User: The target is a DUF3842 family protein from Bacillota, possibly one domain of it: MEIVVIDGQGGGIGRSVIETLKKEINDIFIIGVGTNSTATNNMKKAGADAVATGENAIVYNAKNAQIIVGPIGFVFANSMYGEVSPAMAKAVSCSEAQKYFIPVSKCTGHVLGVEVKSIQEYIKDLVNILK

The starting binder is an 83-residue minibinder: MSEEEIEKELAELEGMSLEEFQEEKENARASLQQMYDFMVEEKGKTPEEVLALMKKRRDNKKPLLQKYNTQLFVEFIEEKIAQ

Structure prediction before any mutation:
Amino acid sequence: MEIVVIDGQGGGIGRSVIETLKKEINDIFIIGVGTNSTATNNMKKAGADAVATGENAIVYNAKNAQIIVGPIGFVFANSMYGEVSPAMAKAVSCSEAQKYFIPVSKCTGHVLGVEVKSIQEYIKDLVNILK
Amino acid sequence: MSEEEIEKELAELEGMSLEEFQEEKENARASLQQMYDFMVEEKGKTPEEVLALMKKRRDNKKPLLQKYNTQLFVEFIEEKIAQ
Repeated sequence: MEIVVIDGQGGGIGRSVIETLKKEINDIFIIGVGTNSTATNNMKKAGADAVATGENAIVYNAKNAQIIVGPIGFVFANSMYGEVSPAMAKAVSCSEAQKYFIPVSKCTGHVLGVEVKSIQEYIKDLVNILK
Repeated sequence: MSEEEIEKELAELEGMSLEEFQEEKENARASLQQMYDFMVEEKGKTPEEVLALMKKRRDNKKPLLQKYNTQLFVEFIEEKIAQ
């Protein structure tokens, strides 16, 4: 199983996702891609098998992904205080990957009917879907 | 199909000119370099182990674009080994 995990800002969501996936799923290859080096470094520490930083890395890896996991802000251009460029949002949204978004980042996009959970509870839901 | 013919087809499918596609291809090298360096320098893999892994992943990709993009990484690693 191959998963691209994307994150920005401090990388906390990406770190938590990778740590849990590596613990709970055998034979998993995780590419951690950050908008900035802080996010990428936290995904390294979480046990990512490959890492890269930057707009070009997000674009390349999103297009080449089977599964994408990250904050829902990645589908909104200029979200996350401008860290999500239009090119990033386009690549993520247009990707053929199955996309699992954590709905906890601050953005103007609200998804009605979504139960408010902790990040850890959302990640548990993700593990149950992938198993 | 030649590489040139494949690139024209992929550019068309992506809704971009061949020039834009080639620029995106060149821009991808920064990601390839970072991923390669991490796997070799920090995860302790040999270049040959990384190459074998990427060939296996390329062969398992179904979409033409994903095979093409993974082949770019295979070729990147082959260049590094040849240096």

Where does it sit?

Expert: Across the target's Ala50–Thr53 strand and the helix bearing Tyr60, Lys63 and Asn64, reaching Glu2, Phe29 and Lys44. All structures and binding effects here are model predictions, untested by experiment.

User: What does p.Ser31Met + p.Met35Ala + p.Arg57Tyr do to the binder? Ser31 hydrogen-bonds to target Asn61, Met35 contacts target Ala50 and Tyr60, and Arg57 pairs with target Glu2.

Expert: It is predicted to weaken binding greatly, leaving no reliable pose. Losing a hydrogen bond, nonpolar packing and a salt bridge together could explain that.

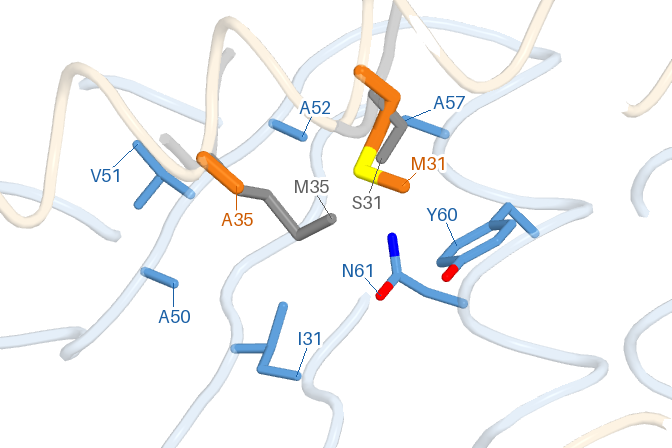
Mutations p.Ser31Met + p.Met35Ala near target Ala50, Tyr60 and Asn61, with old side chains gray, new ones orange and target residues blue. In every panel, a dashed line is a polar contact in that particular model; a bond that most other predictions lack is treated as absent in the text.

User: And p.Ser31Gln + p.Gln34His + p.Asn69Ala? Ser31 lies against target Ala57, Gln34 bonds to target Thr53's backbone, and Asn69 contacts target Tyr60 and Asn64.

Expert: This is expected to hurt badly. The binder's placement is uncertain, but glutamine may be too long beside target Ala57.

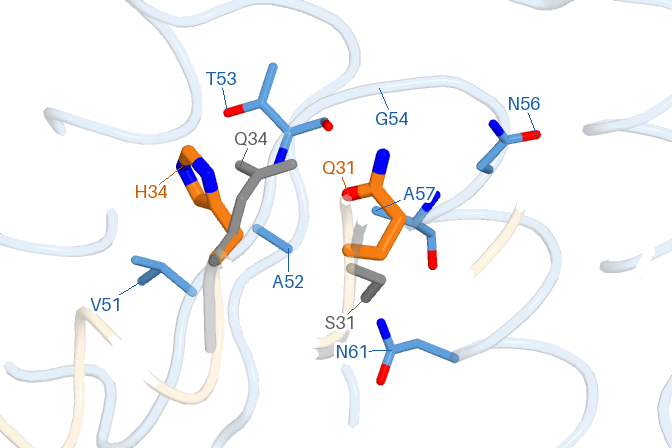
Mutations p.Ser31Gln + p.Gln34His overlaid on the earlier pose, near target Thr53 and Ala57.

User: What about p.Ser31Ile + p.Met35Trp + p.Met54Leu? The first two face the target's Ala57 and Ala50, while Met54 grazes its Phe29.

Expert: Predicted binding is far weaker, with no dependable complex. Branched isoleucine and bulky tryptophan might crowd the target's strand and helix.

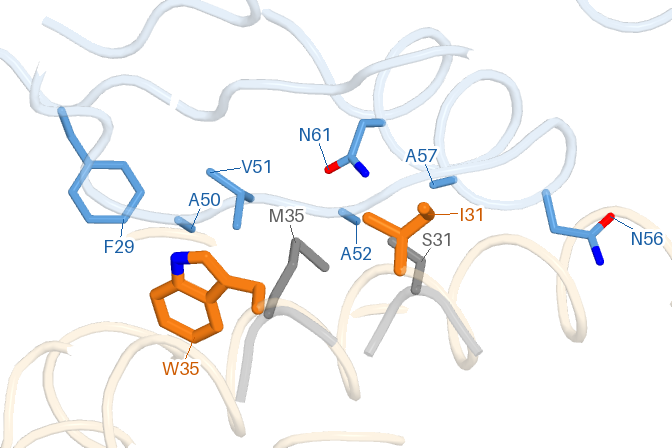
Mutations p.Ser31Ile + p.Met35Trp overlaid on the earlier pose, near target Ala50 and Ala57.

User: Take p.Glu24Phe + p.Ala28Lys + p.Glu42Asn. The glutamates pair with target Lys63 and Lys44 respectively, and Ala28 rests on target Tyr60.

Expert: Expect much weaker binding. No clear pose emerges, perhaps because salt bridges vanish while positive charge arrives near target Lys63.

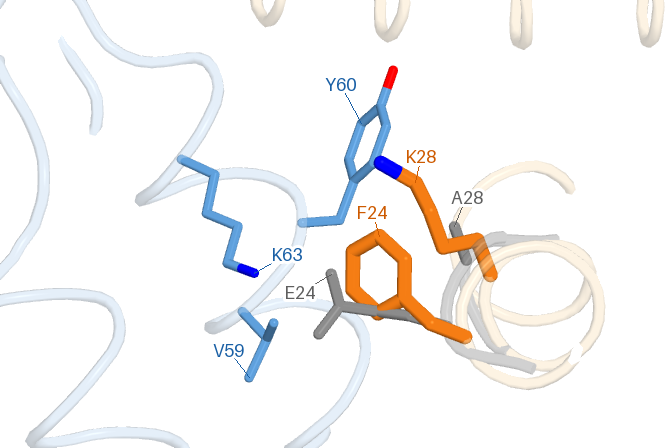
Mutations p.Glu24Phe + p.Ala28Lys overlaid on the earlier pose, near target Tyr60 and Lys63.

User: How about p.Met35Ser + p.Lys43Phe + p.Pro63Ser? Met35 packs against target Ala50 and Tyr60, Lys43 skims the target's Gly47–Asp49 loop, and Pro63 brushes target Glu96.

Expert: The variant is predicted to weaken binding sharply and has no settled position. Small, polar serine probably cannot replace methionine's packing, though the other mutations may contribute.

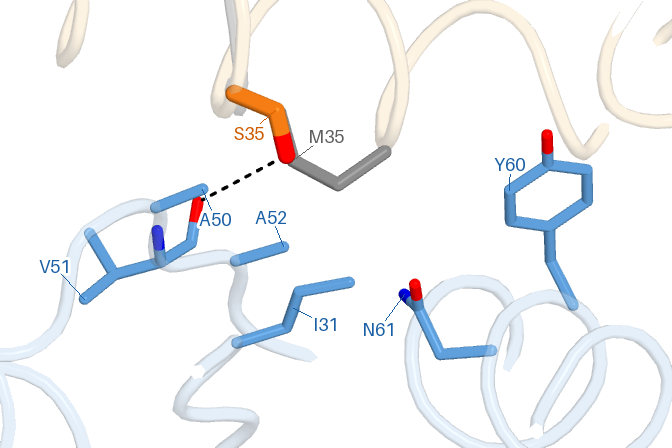
Mutation p.Met35Ser near target Ala50 and Tyr60.

User: And p.Glu14Phe + p.Leu32Arg + p.Glu42Pro? Glu14 pairs with target Lys63, Leu32 contacts target Tyr60, and Glu42 pairs with target Lys44.

Expert: A large loss is predicted, without a trustworthy pose. Besides removing salt bridges, this puts charge at a nonpolar contact and proline in a helix.

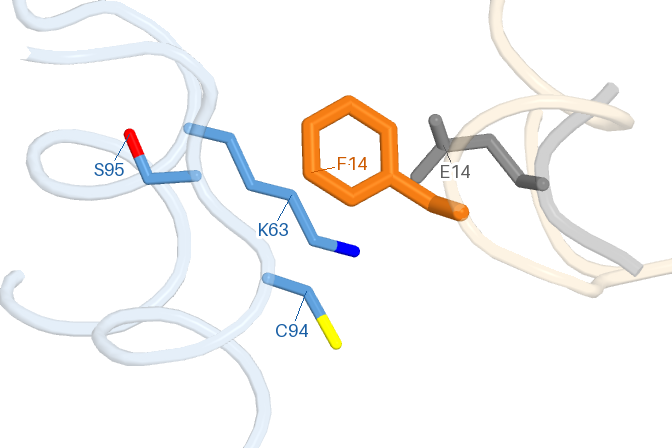
Mutation p.Glu14Phe near target Lys63.

User: What of p.Ala28Met + p.Leu53Met + p.Leu65Tyr? The old residues touch the target's Tyr60, Phe29 and, lightly, Lys63.

Expert: These are expected to hurt considerably. The methionines keep the same partners and Tyr65 bonds to target Glu96, but binder Asn27 leaves target Asn56 and Ser31 loses its bond to target Asn61. Larger side chains may shift the binder's second helix.

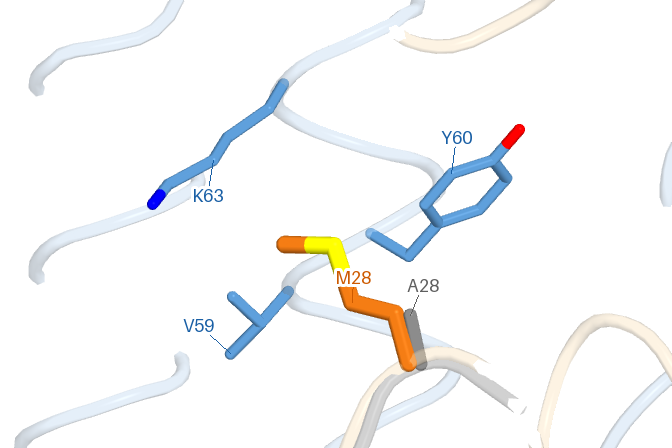
Mutation p.Ala28Met near target Tyr60.

User: Consider p.Gln34Glu + p.Asn69Gln + p.Thr70Asp. Gln34 bonds to target Thr53's backbone, Asn69 contacts target Tyr60 and Asn64, and Thr70 bonds to that Asn64.

Expert: This is predicted to strengthen binding and becomes the running best. Glu34 adds a bond to target Thr53's side chain. Gln69 bonds to the target's Tyr60 and Asn64 backbones and Asn64 side chain, which Asp70 also holds. Binder Arg57 and Lys61 join them at that side chain. The richer network plausibly outweighs losses such as binder Glu42's salt bridge, though no mutation can be credited individually.

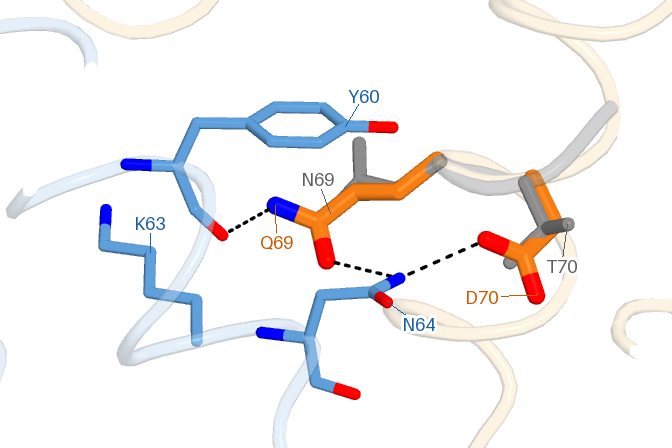
Mutations p.Asn69Gln + p.Thr70Asp near target Tyr60, Lys63 and Asn64.

User: On that background, p.Glu14Trp + p.Met39Tyr + p.Gln66Met? Glu14 pairs with target Lys63, Met39 contacts target Ala50, and binder Gln66 bonds to the target's Lys63 and Ala65 backbones.

Expert: Predicted binding drops steeply, and the pose is unresolved. Methionine lacks glutamine's amide for those bonds, and tryptophan cannot form the salt bridge.

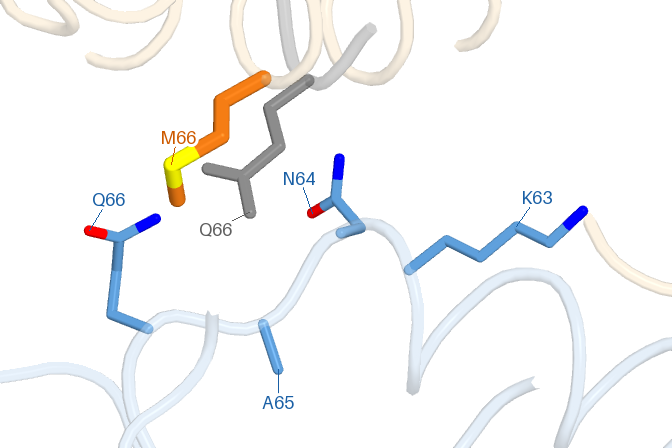
Mutation p.Gln66Met overlaid on the earlier pose, near target Lys63 and Ala65.

User: And p.Asn27Gln + p.Glu34Ser + p.Arg57Gln? The old residues meet the target's Asn56, Thr53 and Glu2, respectively.

Expert: They are expected to hurt severely, with no convincing placement. Serine may fall short of target Thr53, and glutamine has no charge to offer target Glu2.

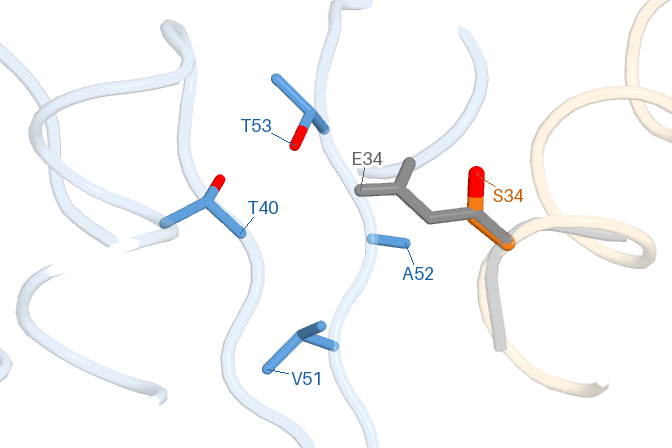
Mutation p.Glu34Ser overlaid on the earlier pose, near target Ala52 and Thr53.

User: What about p.Asn27Gln + p.Leu53His + p.Gln69Ala? Asn27 touches target Asn56, Leu53 touches target Phe29, and Gln69 bonds to target Tyr60 and Asn64.

Expert: The prediction is much weaker binding. Gln27 and His53 retain their partners, and Ala69 keeps its backbone bond to target Tyr60. However, the side-chain bonds from 69 disappear, as does binder Arg57's bond to target Asn64, suggesting that this network matters.

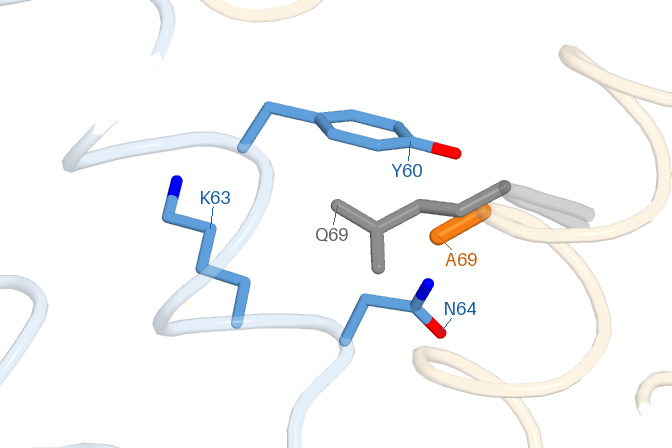
Mutation p.Gln69Ala near target Tyr60 and Asn64.

User: How does p.Met39Leu + p.Leu53Phe + p.Gln66Phe fare? Met39 and Leu53 contact target Ala50 and Phe29, while binder Gln66 bonds to the target's backbone.

Expert: It is predicted to weaken binding substantially, yielding no firm pose. Phenylalanine at 66, like methionine, cannot supply the amide's hydrogen bonds.

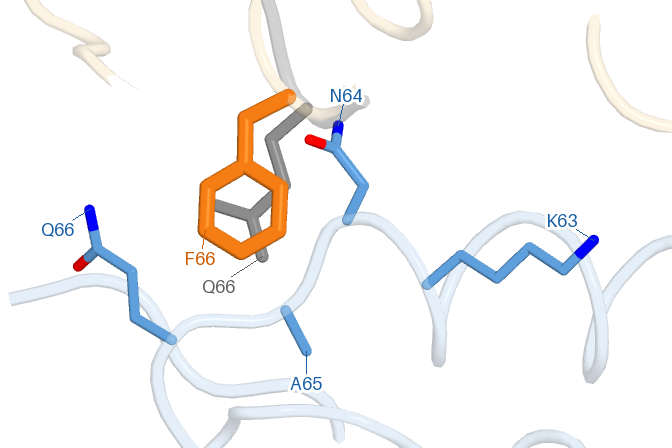
Mutation p.Gln66Phe near target Lys63, Asn64 and Ala65.

User: And p.Ser31Asp + p.Arg57Glu + p.Leu65Lys? Ser31 now bonds to target Ala57's backbone, Arg57 pairs with target Glu2, and Leu65 rests on target Lys63.

Expert: Expect it to hurt greatly. No pose is reliable, possibly because Glu57 repels target Glu2 and Lys65 repels target Lys63.

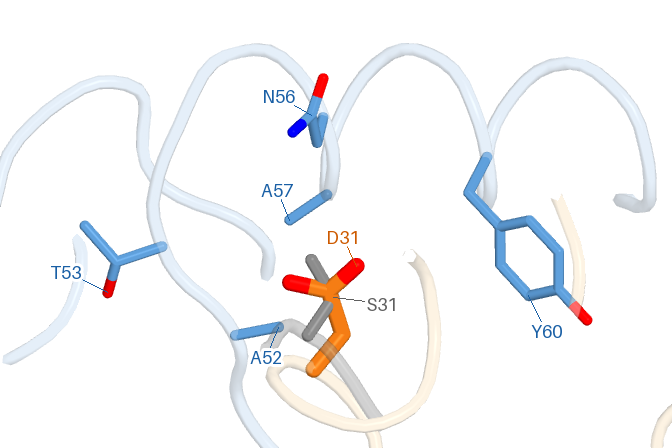
Mutation p.Ser31Asp near target Ala57 and Tyr60.

User: What about p.Gln22Leu + p.Pro63Thr + p.Ile77Val? Pro63 brushes target Glu96, and the others have no consistent target contact.

Expert: This variant is expected to help and becomes the running best. Thr63 still only brushes target Glu96, Leu22 and Val77 gain no steady partners, and binder Lys61 loses its bond to target Asn64's backbone. The contacts don't explain the gain.

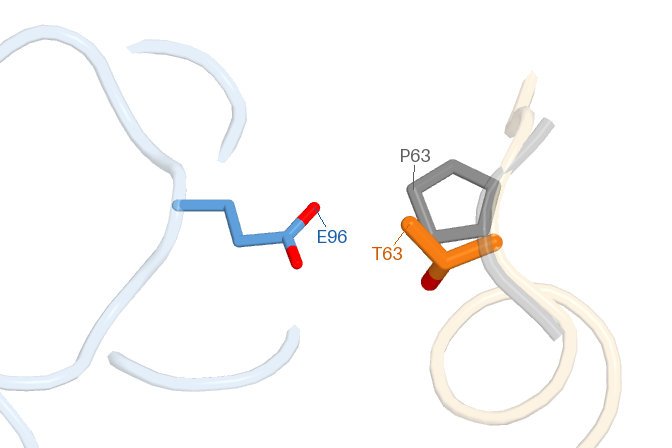
Mutation p.Pro63Thr near target Glu96.

User: From there, p.Ser31Met + p.Glu34Met + p.Gln66Leu? These residues hydrogen-bond to the target's backbone at Ala57, Thr53, and Lys63 and Ala65, respectively.

Expert: Binding is predicted to weaken drastically, with no credible pose. Nonpolar replacements probably leave those backbone groups without partners.

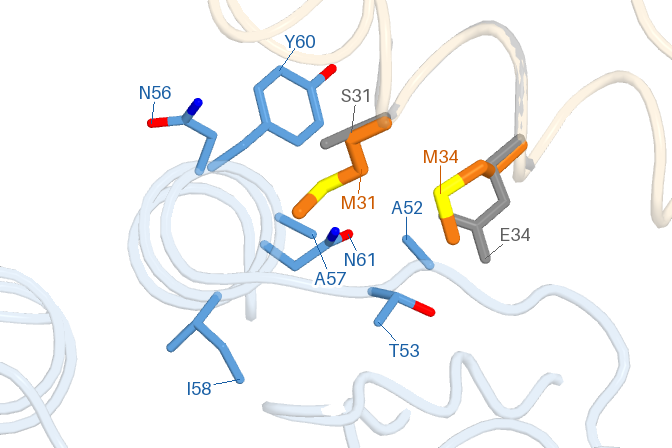
Mutations p.Glu34Met + p.Ser31Met overlaid on the earlier pose, near target Thr53 and Ala57.

User: And p.Ala28Met + p.Arg57Leu + p.Gln69Ser? Ala28 touches target Tyr60, Arg57 binds target Glu2 and Asn64, and Gln69 bonds to target Tyr60 and Asn64.

Expert: It is expected to hurt. Met28 reaches target Val59 and Leu57 contacts target Phe29, but Arg57's salt bridge and Gln69's side-chain bonds are gone. The added packing apparently cannot compensate.

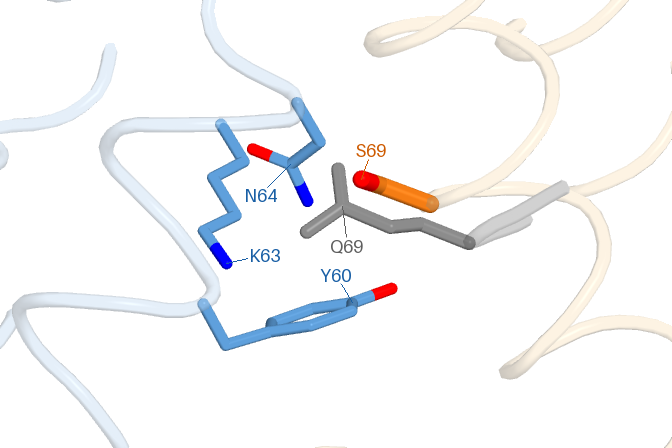
Mutation p.Gln69Ser near target Tyr60 and Asn64.

User: Which design is best overall?

Expert: The one carrying p.Gln22Leu + p.Gln34Glu + p.Pro63Thr + p.Asn69Gln + p.Thr70Asp + p.Ile77Val, predicted to bind far more strongly than the start, with a confidently modelled interface: MSEEEIEKELAELEGMSLEEFLEEKENARASLQEMYDFMVEEKGKTPEEVLALMKKRRDNKKTLLQKYQDQLFVEFVEEKIAQ

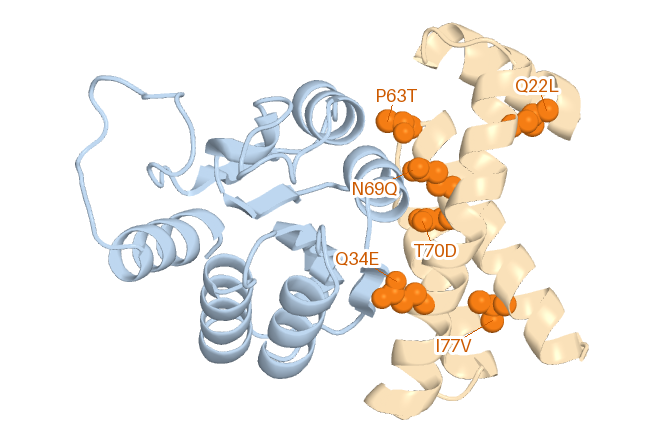
The final complex, with the target pale blue, the binder pale orange and mutated side chains as orange spheres.

User: What does this target want from a binder?

Expert: The predictions favor a polar network around target Asn64, from binder Arg57, Lys61, Gln66, Gln69 and Asp70. They also favor complementary charges: binder Arg57 and Lys61 facing target Glu2, and binder Glu14 and Glu24 facing target Lys63.

Along the binder's second helix, they favor small Ala28 and Ser31, Glu34 bonding to target Thr53, and nonpolar Leu32, Met35, Phe38 and Met39 covering target Tyr60 and the neighboring strand. Binder Leu53 covers target Phe29.

Every mutation was tested in combination, so individual roles are inferred. Still, the predictions argue against enlarging binder positions 28 or 31, shortening 69, removing the positive charge at 57, or making 66 nonpolar.